A lone histidine stands among the leucines and alanines of a mostly helical surface on the target, a STAS domain-containing protein from Micrococcales. A nanobody (VHH) against this surface was varied one mutation at a time, and each variant was compared with the working design, the best up to that point. The structures and outcomes described here are a model's predictions, plausible but untested by experiment.

Target sequence: MGLIEQAEATGGIDVVSSGGRTCVRMWGEVDGGLRDQASASMALALATTDPVVVDATDVRFIDSSGLAFILQLHLAAAESGQAVTLRDPNRAVLELLEMIGMGEAIVLEHVAPADRPAAS

Starting nanobody: QLQLQESGPGLVKPSETLSLTCTVSGGSVSASWVYNSWIRQPPGKGLEWIGHIVSGRLTFYNPSLKNRVTISVDTSKNQFSLKLSSVTAADTAVYYCARLNLREGLEFSRGQGTLVTVSS

Here is the predicted structure of the unmutated complex.
Amino acid sequence: MGLIEQAEATGGIDVVSSGGRTCVRMWGEVDGGLRDQASASMALALATTDPVVVDATDVRFIDSSGLAFILQLHLAAAESGQAVTLRDPNRAVLELLEMIGMGEAIVLEHVAPADRPAAS
Amino acid sequence: QLQLQESGPGLVKPSETLSLTCTVSGGSVSASWVYNSWIRQPPGKGLEWIGHIVSGRLTFYNPSLKNRVTISVDTSKNQFSLKLSSVTAADTAVYYCARLNLREGLEFSRGQGTLVTVSS
Repeated sequence: MGLIEQAEATGGIDVVSSGGRTCVRMWGEVDGGLRDQASASMALALATTDPVVVDATDVRFIDSSGLAFILQLHLAAAESGQAVTLRDPNRAVLELLEMIGMGEAIVLEHVAPADRPAAS
Repeated sequence: QLQLQESGPGLVKPSETLSLTCTVSGGSVSASWVYNSWIRQPPGKGLEWIGHIVSGRLTFYNPSLKNRVTISVDTSKNQFSLKLSSVTAADTAVYYCARLNLREGLEFSRGQGTLVTVSS
């Protein structure tokens, strides 16, 4: 068994910086298997003071480990004075937050599908 | 064993201030990496997030309640408290205190809840 599995088989987390904002992108199955990507993404997002967007648009599945990462990022950003918003049009993250009574705890960034940049 | 216990009056008159206290046992109210939250459930409805205090010092409130909510900490008694001003019948609900500890994964705890009725 390898210590680090191929990320493409399950999902991923990465960071894209643009326009004075840091976007933490998540996709696919977001679970404890992404621990190293989550740690690297946290470090990159907190390396600046720019606002952070957690983009869960392409998340198909997220468990308690994935939710813990989002909440840890939100907490760490709050300590550093960085705004955090959540982009979750499919409600994959929001449904978990609502189950624990935190459905409104992270500010939402709504992006209509027509307004998203086309993948290329 | 971590325990949370709500206390406060079960009946509040319209226009007055609802005041509840949560006593935390088995953990510090001001611990780092902790959300201490107030949540409520109106009769026949889902859970609504009221607000939380993060790491014992940073407060965040539901925008729909924004000017009516104050959450505070008393470290000497290991308690955190809710004040909700100018109550109406719409504020009748079961009120819960809750704690989300992110230090070692995601640990969620919630009190038993206390019914607060707003009535003349």

Residues are numbered sequentially along each chain, without an antibody numbering scheme. At the start, the nanobody's three binding loops, CDR1, CDR2 and CDR3, covered the target's helical stretch from Leu67 to Glu79, which includes the histidine, His74. Its framework lay against the target loop from Gly101 to Ala105.

## Variant 1: S55Y

S55Y, in CDR2, was predicted to improve binding. Serine had formed a hydrogen bond with the target's Glu79, whereas tyrosine rested against both Glu79 and Leu75. The added packing may have outweighed the lost bond, although nearby contacts also changed. This variant became the working design.

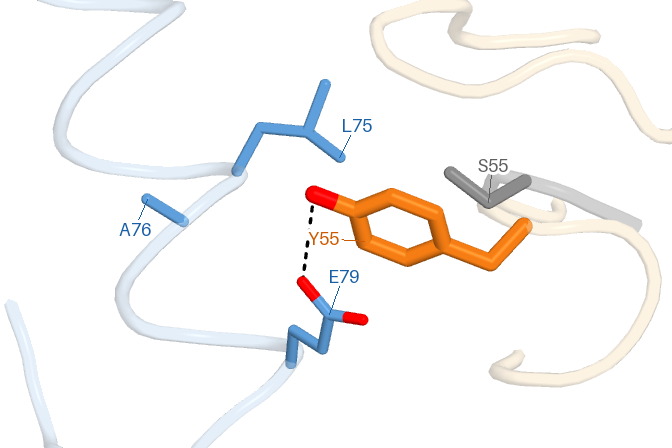
S55Y beside Leu75, Ala76 and Glu79, with the old side chain in gray, the new one in orange and target residues in blue. These views use one predicted model apiece and draw its polar contacts as dashes; the description keeps to bonds found in a majority of the models.

## Variant 2: H52I

With H52I in CDR2, the nanobody was predicted to bind far worse. Histidine had only grazed the target's His74, Met102 and Ala105. Isoleucine met target Leu75 and Ile100 in a shifted pose, in which the binder's Tyr35 lost its hydrogen bond to the backbone of target Leu71. The rearrangement may have cost more than the new packing returned.

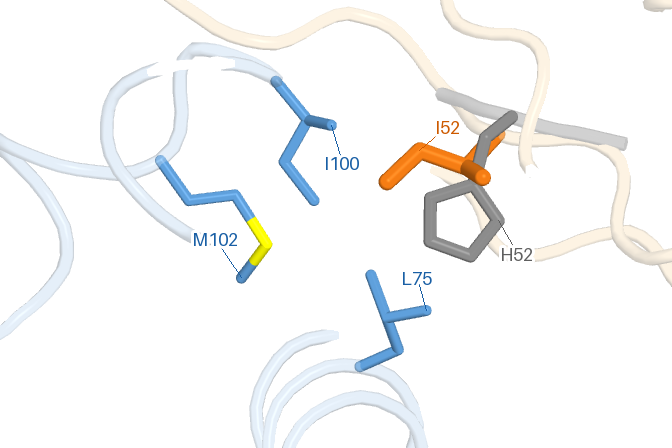
H52I near target Leu75, Ile100 and Met102, with the old binder superimposed on the new pose.

## Variant 3: Y35F

The CDR1 mutation Y35F was predicted to be very harmful. Tyrosine had lain against the target's Leu71, Leu75 and Met102 while hydrogen bonding to His74 and the Leu71 backbone. Phenylalanine kept the packing but made neither bond. Since the two side chains differ only by a hydroxyl, that group probably anchored the ring to the helix.

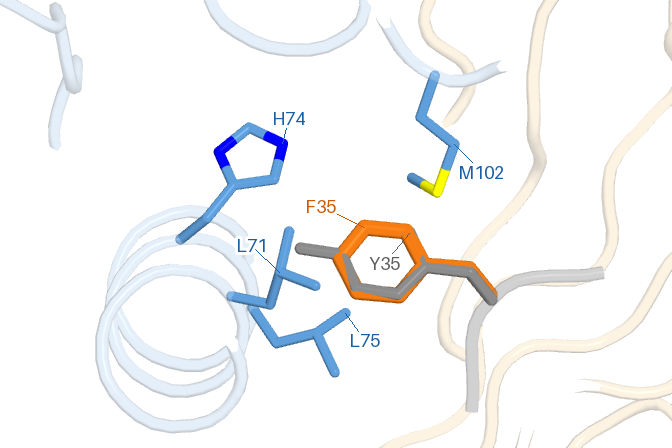
Y35F among target Leu71, His74, Leu75 and Met102.

## Variant 4: L100F

In CDR3, L100F was predicted to impair binding. Phenylalanine touched the target's Ile100 and Met102, just as leucine had. However, the binder's Phe108 lost contact with target Ile100, and its Leu102 with target Ala68, suggesting that the ring displaced its neighbors.

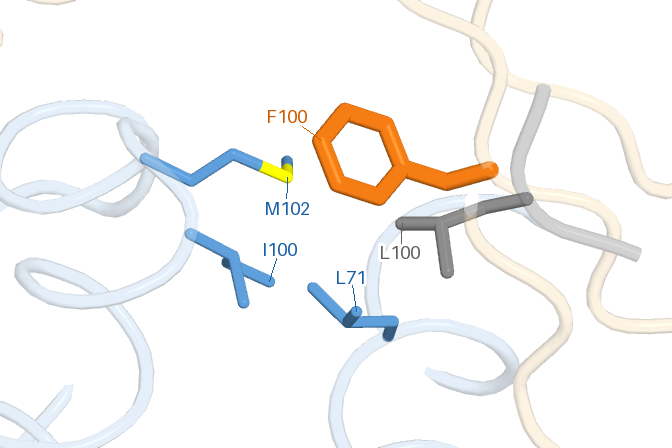
L100F beside target Leu71, Ile100 and Met102.

## Variant 5: Y35N

The Y35N variant was predicted to bind much worse. Asparagine only brushed the target's Met102, giving up tyrosine's hydrogen bonds and its packing against the helix. An amide can donate and accept hydrogen bonds, but this one was probably too short to reach the same partners.

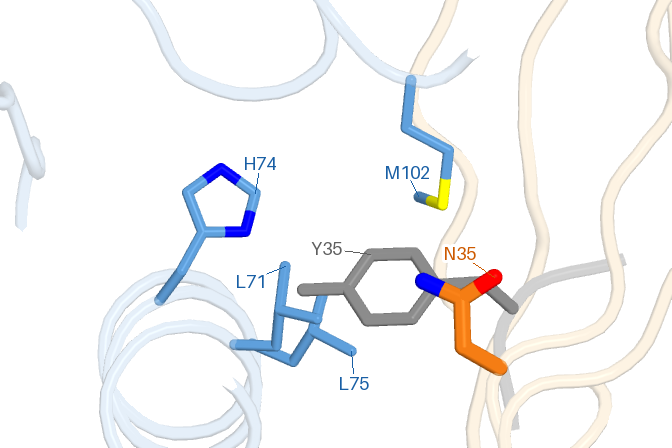
Y35N with target Leu71, His74, Leu75 and Met102.

## Variant 6: Y55H

Y55H was predicted to be harmful. Histidine preserved tyrosine's contacts with the target's Leu75 and Glu79 and even added a hydrogen bond to Glu79. The contacts therefore did not explain the result, and the working design kept Tyr55.

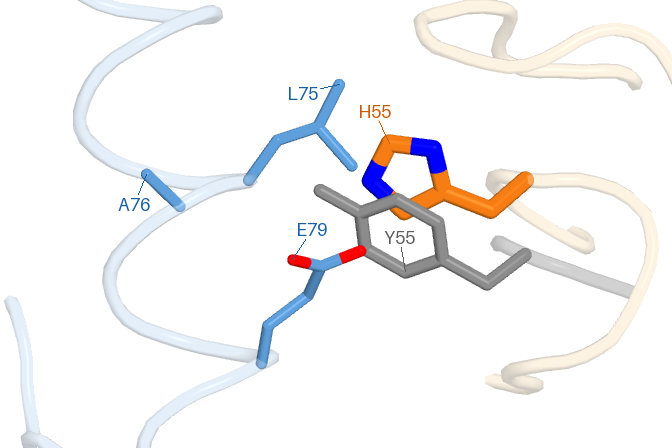
Y55H near target Leu75, Ala76 and Glu79.

## Variant 7: Y35R

Placing arginine in CDR1 through Y35R was predicted to impair binding severely. The nanobody could no longer be positioned reliably on the target, so no new contacts could be assigned. A flexible, charged side chain was plausibly a poor match for the largely nonpolar space that tyrosine had filled.

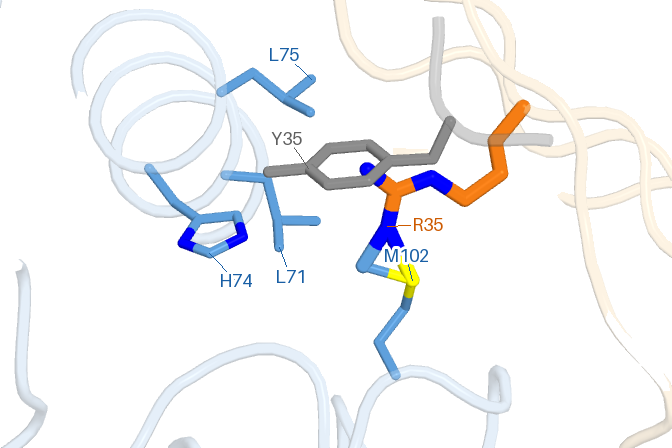
Y35R shown with target Leu71, His74, Leu75 and Met102.

## Variant 8: L100W

The nanobody carrying L100W was predicted to bind far worse. Tryptophan retained leucine's contacts with the target's Ile100 and Met102, but the binder's Phe108 again parted from target Ile100. The penalty grew from phenylalanine to tryptophan, as would be expected if room here was limited.

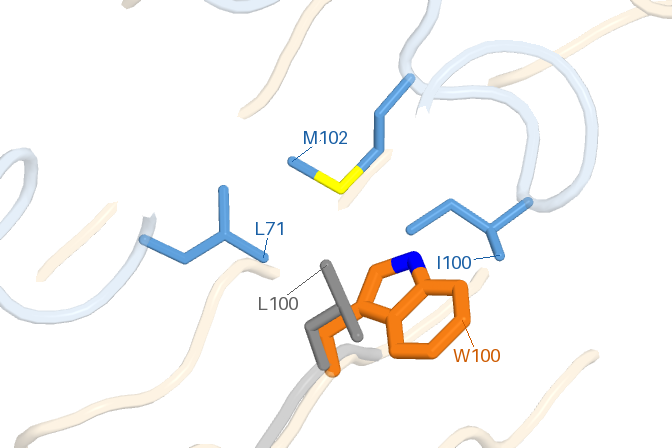
L100W next to target Leu71, Ile100 and Met102.

## Variant 9: H52V

H52V was predicted to be harmless, leaving binding about the same. Valine traded histidine's glancing contacts for packing against the target's Leu75, and the nanobody adopted a different pose. Both valine and isoleucine thus moved the binder, and the contacts did not show why only valine was tolerated. His52 stayed in the working design.

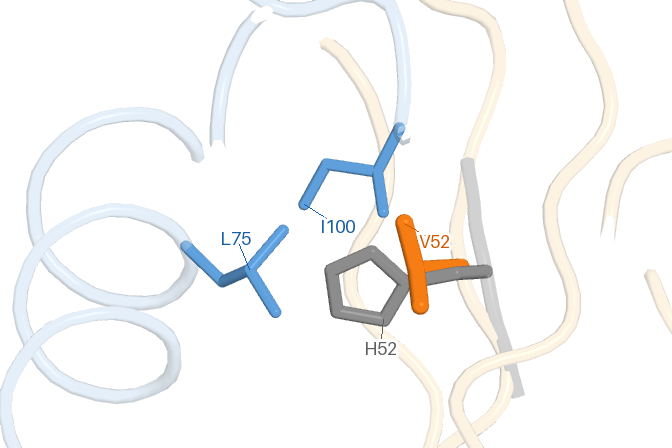
H52V near target Leu75 and Ile100, with the old binder superimposed on the new pose.

## Variant 10: Y35H

Y35H was predicted to be strongly harmful. Of tyrosine's partners on the target, histidine kept only Leu75, and the hydrogen bonds to His74 and the Leu71 backbone disappeared. Being both aromatic and polar was apparently insufficient without tyrosine's reach.

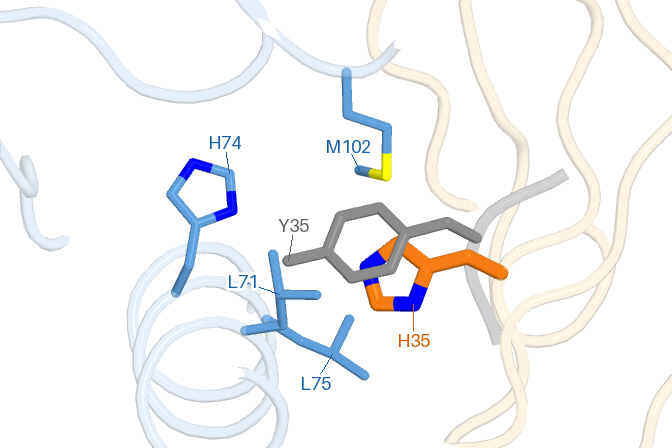
Y35H among target Leu71, His74, Leu75 and Met102.

## Variant 11: L102D

The CDR3 mutation L102D was predicted to impair binding greatly. Leucine had nestled against the target's Ala68, Leu71 and Gln72, with its backbone hydrogen bonded to Gln72. With aspartate, no dependable pose emerged. Stripping water from a carboxylate is costly, and this patch offered no positive charge in return, which may account for the loss.

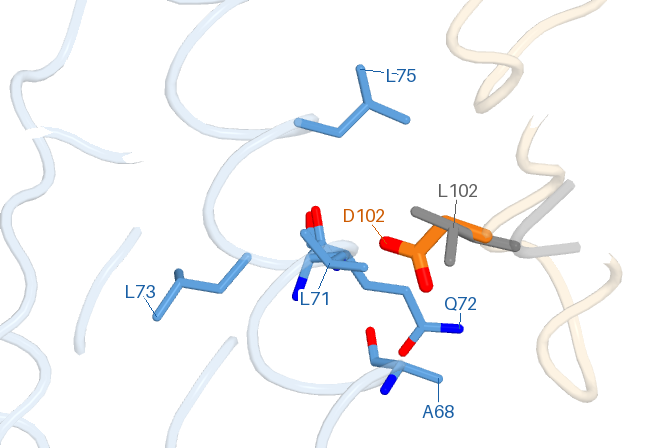
L102D near target Ala68, Leu71, Gln72 and Leu75, with the variant superimposed on the earlier design's pose.

## Variant 12: L102Y

With L102Y, the nanobody was predicted to bind much worse. Its placement on the target was uncertain, leaving no contacts to compare with leucine's. One possibility is that the long, rigid ring could not fit where a branched aliphatic chain had met the helix.

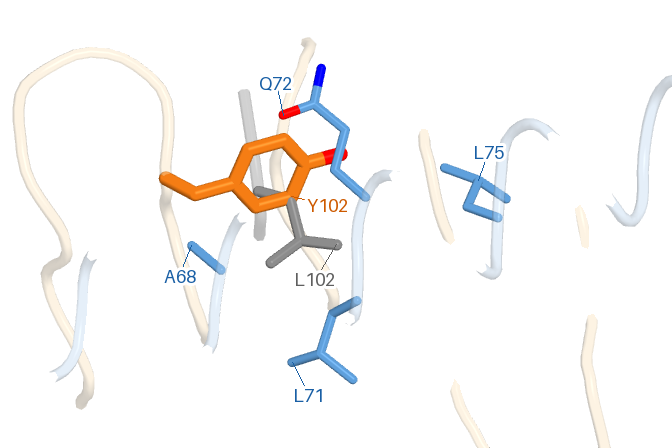
L102Y shown with target Ala68, Leu71, Gln72 and Leu75.

## Variant 13: G105L

G105L, also in CDR3, was predicted to be very harmful. Glycine had lightly touched the target's Ala68 and Gln72. Leucine found no consistent partner, and the binder's Leu102 lost contact with target Ala68. Glycine permits tight turns and close approaches, so adding a side chain may have distorted the loop.

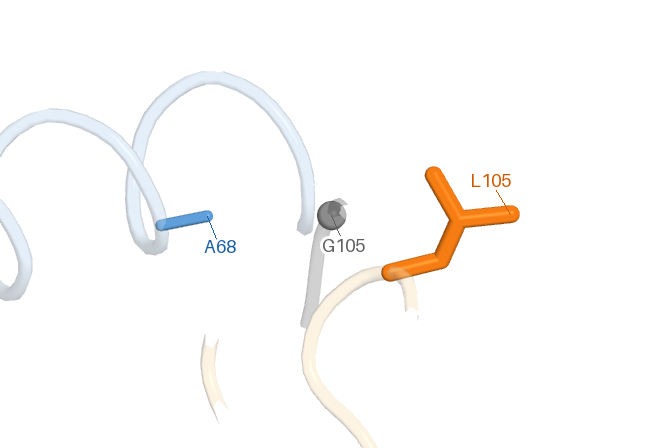
G105L beside target Ala68.

## Variant 14: L102N

The L102N variant was predicted to bind far worse. Asparagine still touched the target's Ala68 and Gln72 and formed a hydrogen bond to the Ala68 backbone. It lacked leucine's packing against target Leu71, however, and the backbone bond to Gln72 was gone. The two side chains are similar in size, which suggests that leucine's nonpolar character mattered.

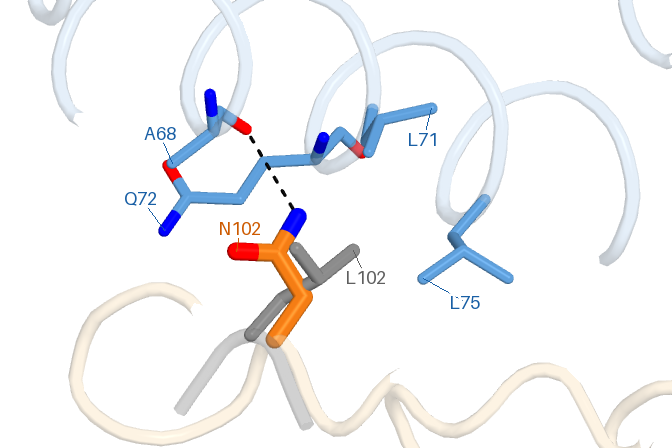
L102N beside target Ala68, Leu71, Gln72 and Leu75.

## Variant 15: Y55N

Y55N was predicted to be helpful. Asparagine replaced tyrosine's packing against the target's Leu75 and Glu79 with a hydrogen bond to Glu79. Meanwhile, the binder's Leu102 gained contact with target Leu75, and its Tyr35 ceased to pack against target Leu71.

An amide is a good donor to a carboxylate, but serine and histidine had also bonded to Glu79 and ranked below tyrosine. The advantage may therefore have lain in the bond's geometry or in the adjustments around it. Asn55 was carried forward in the working design.

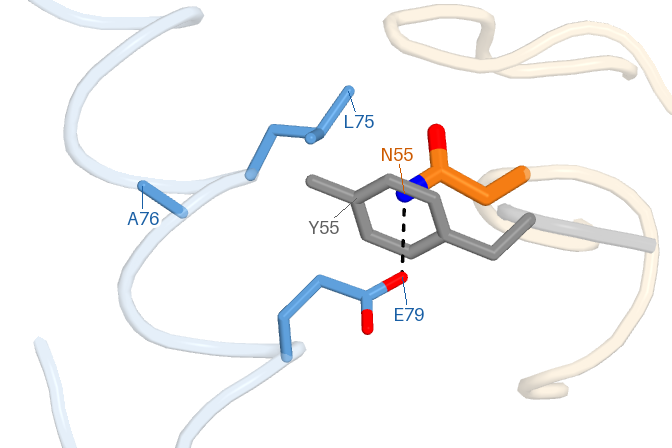
Y55N next to target Leu75, Ala76 and Glu79.

## Variant 16: F108L

In CDR3, F108L was predicted to leave binding essentially unchanged. Leucine leaned on the target's Ile100 as phenylalanine had, so this nonpolar contact apparently did not require a ring. The working design retained Phe108.

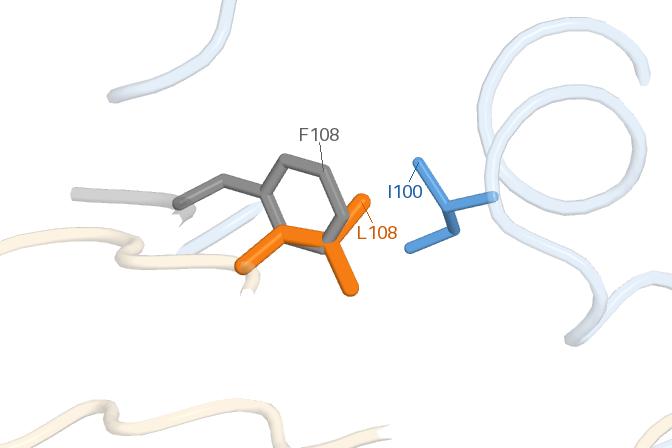
F108L beside target Ile100.

## Variant 17: L100I

The L100I variant was predicted to bind better. Isoleucine kept leucine's contacts with the target's Ile100 and Met102 and also reached Leu71. The binder's His52 settled against target Met102, while its Leu47 lost contact with target Gly101. Moving the branch point closer to the backbone probably refined the fit without adding volume. This variant became the working design.

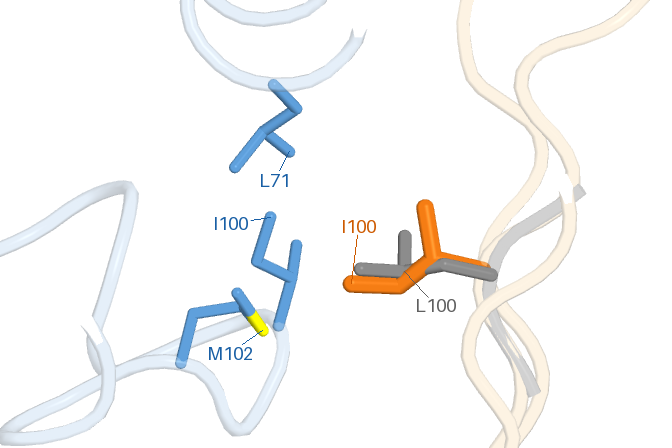
L100I among target Leu71, Ile100 and Met102.

## Variant 18: L102N

L102N, now made alongside Asn55 and Ile100 in the binder, was predicted to impair binding severely. Leucine had by then spanned the target's Ala68, Leu71, Gln72 and Leu75, whereas the asparagine variant yielded no trustworthy pose. A large penalty in both backgrounds supported the inference that this position needed a nonpolar side chain.

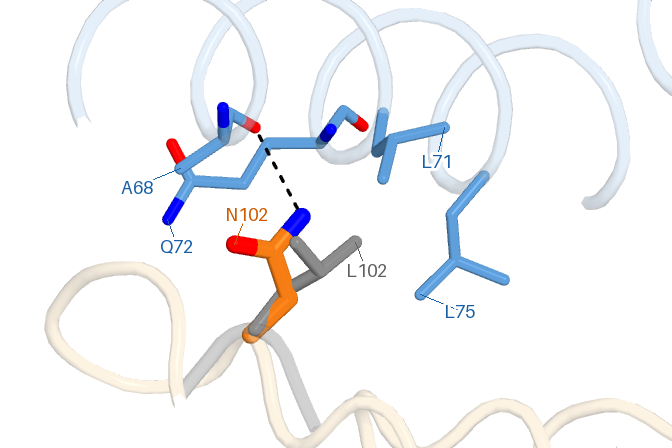
L102N shown with target Ala68, Leu71, Gln72 and Leu75.

## The final design

The best design overall was variant 17, which differed from the start by S55N+L100I. It was predicted to bind far better than the starting nanobody, and its interface was modelled with confidence.

Final nanobody: QLQLQESGPGLVKPSETLSLTCTVSGGSVSASWVYNSWIRQPPGKGLEWIGHIVNGRLTFYNPSLKNRVTISVDTSKNQFSLKLSSVTAADTAVYYCARINLREGLEFSRGQGTLVTVSS

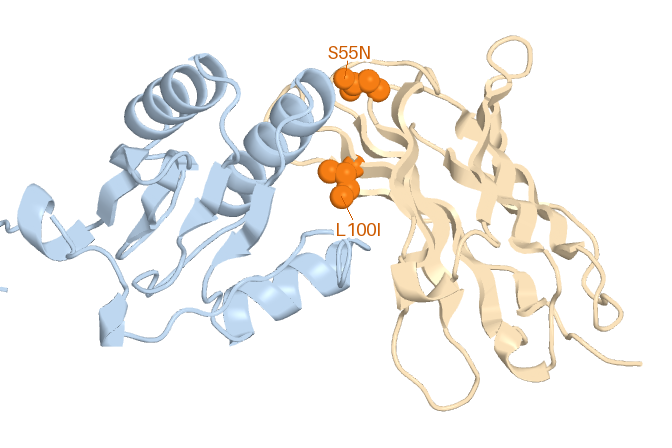
The final complex, with the target in pale blue, the binder in pale orange and the side chains changed by S55N+L100I as orange spheres.

## What the target wants from a binder

The predictions favor closely fitted nonpolar side chains over the target's Leu71, Leu75, Ile100 and Met102, secured by well-placed hydrogen bonds. Binder positions 35 and 102 appeared to carry the interface, since every replacement at either was predicted to be very harmful. Position 35 favored tyrosine, with a ring for packing and a hydroxyl that reached target His74 and the helix backbone. Position 102 favored leucine, lying along the same helix.

Around these, binder position 100 did best with isoleucine, and position 108 accepted phenylalanine or leucine. Facing the target's Glu79, asparagine was preferred at binder position 55, beside a salt bridge from the binder's Arg57 that was never tested by mutation.

The predictions argue against aromatic bulk at binder position 100, polar or charged residues at 102, and a large side chain in place of Gly105. They also favor leaving the binder's His52 alone, because both branched replacements altered the pose without benefit. An added hydrogen bond or contact did not by itself ensure better predicted binding, so each is best weighed against what the side chain and its neighbors give up.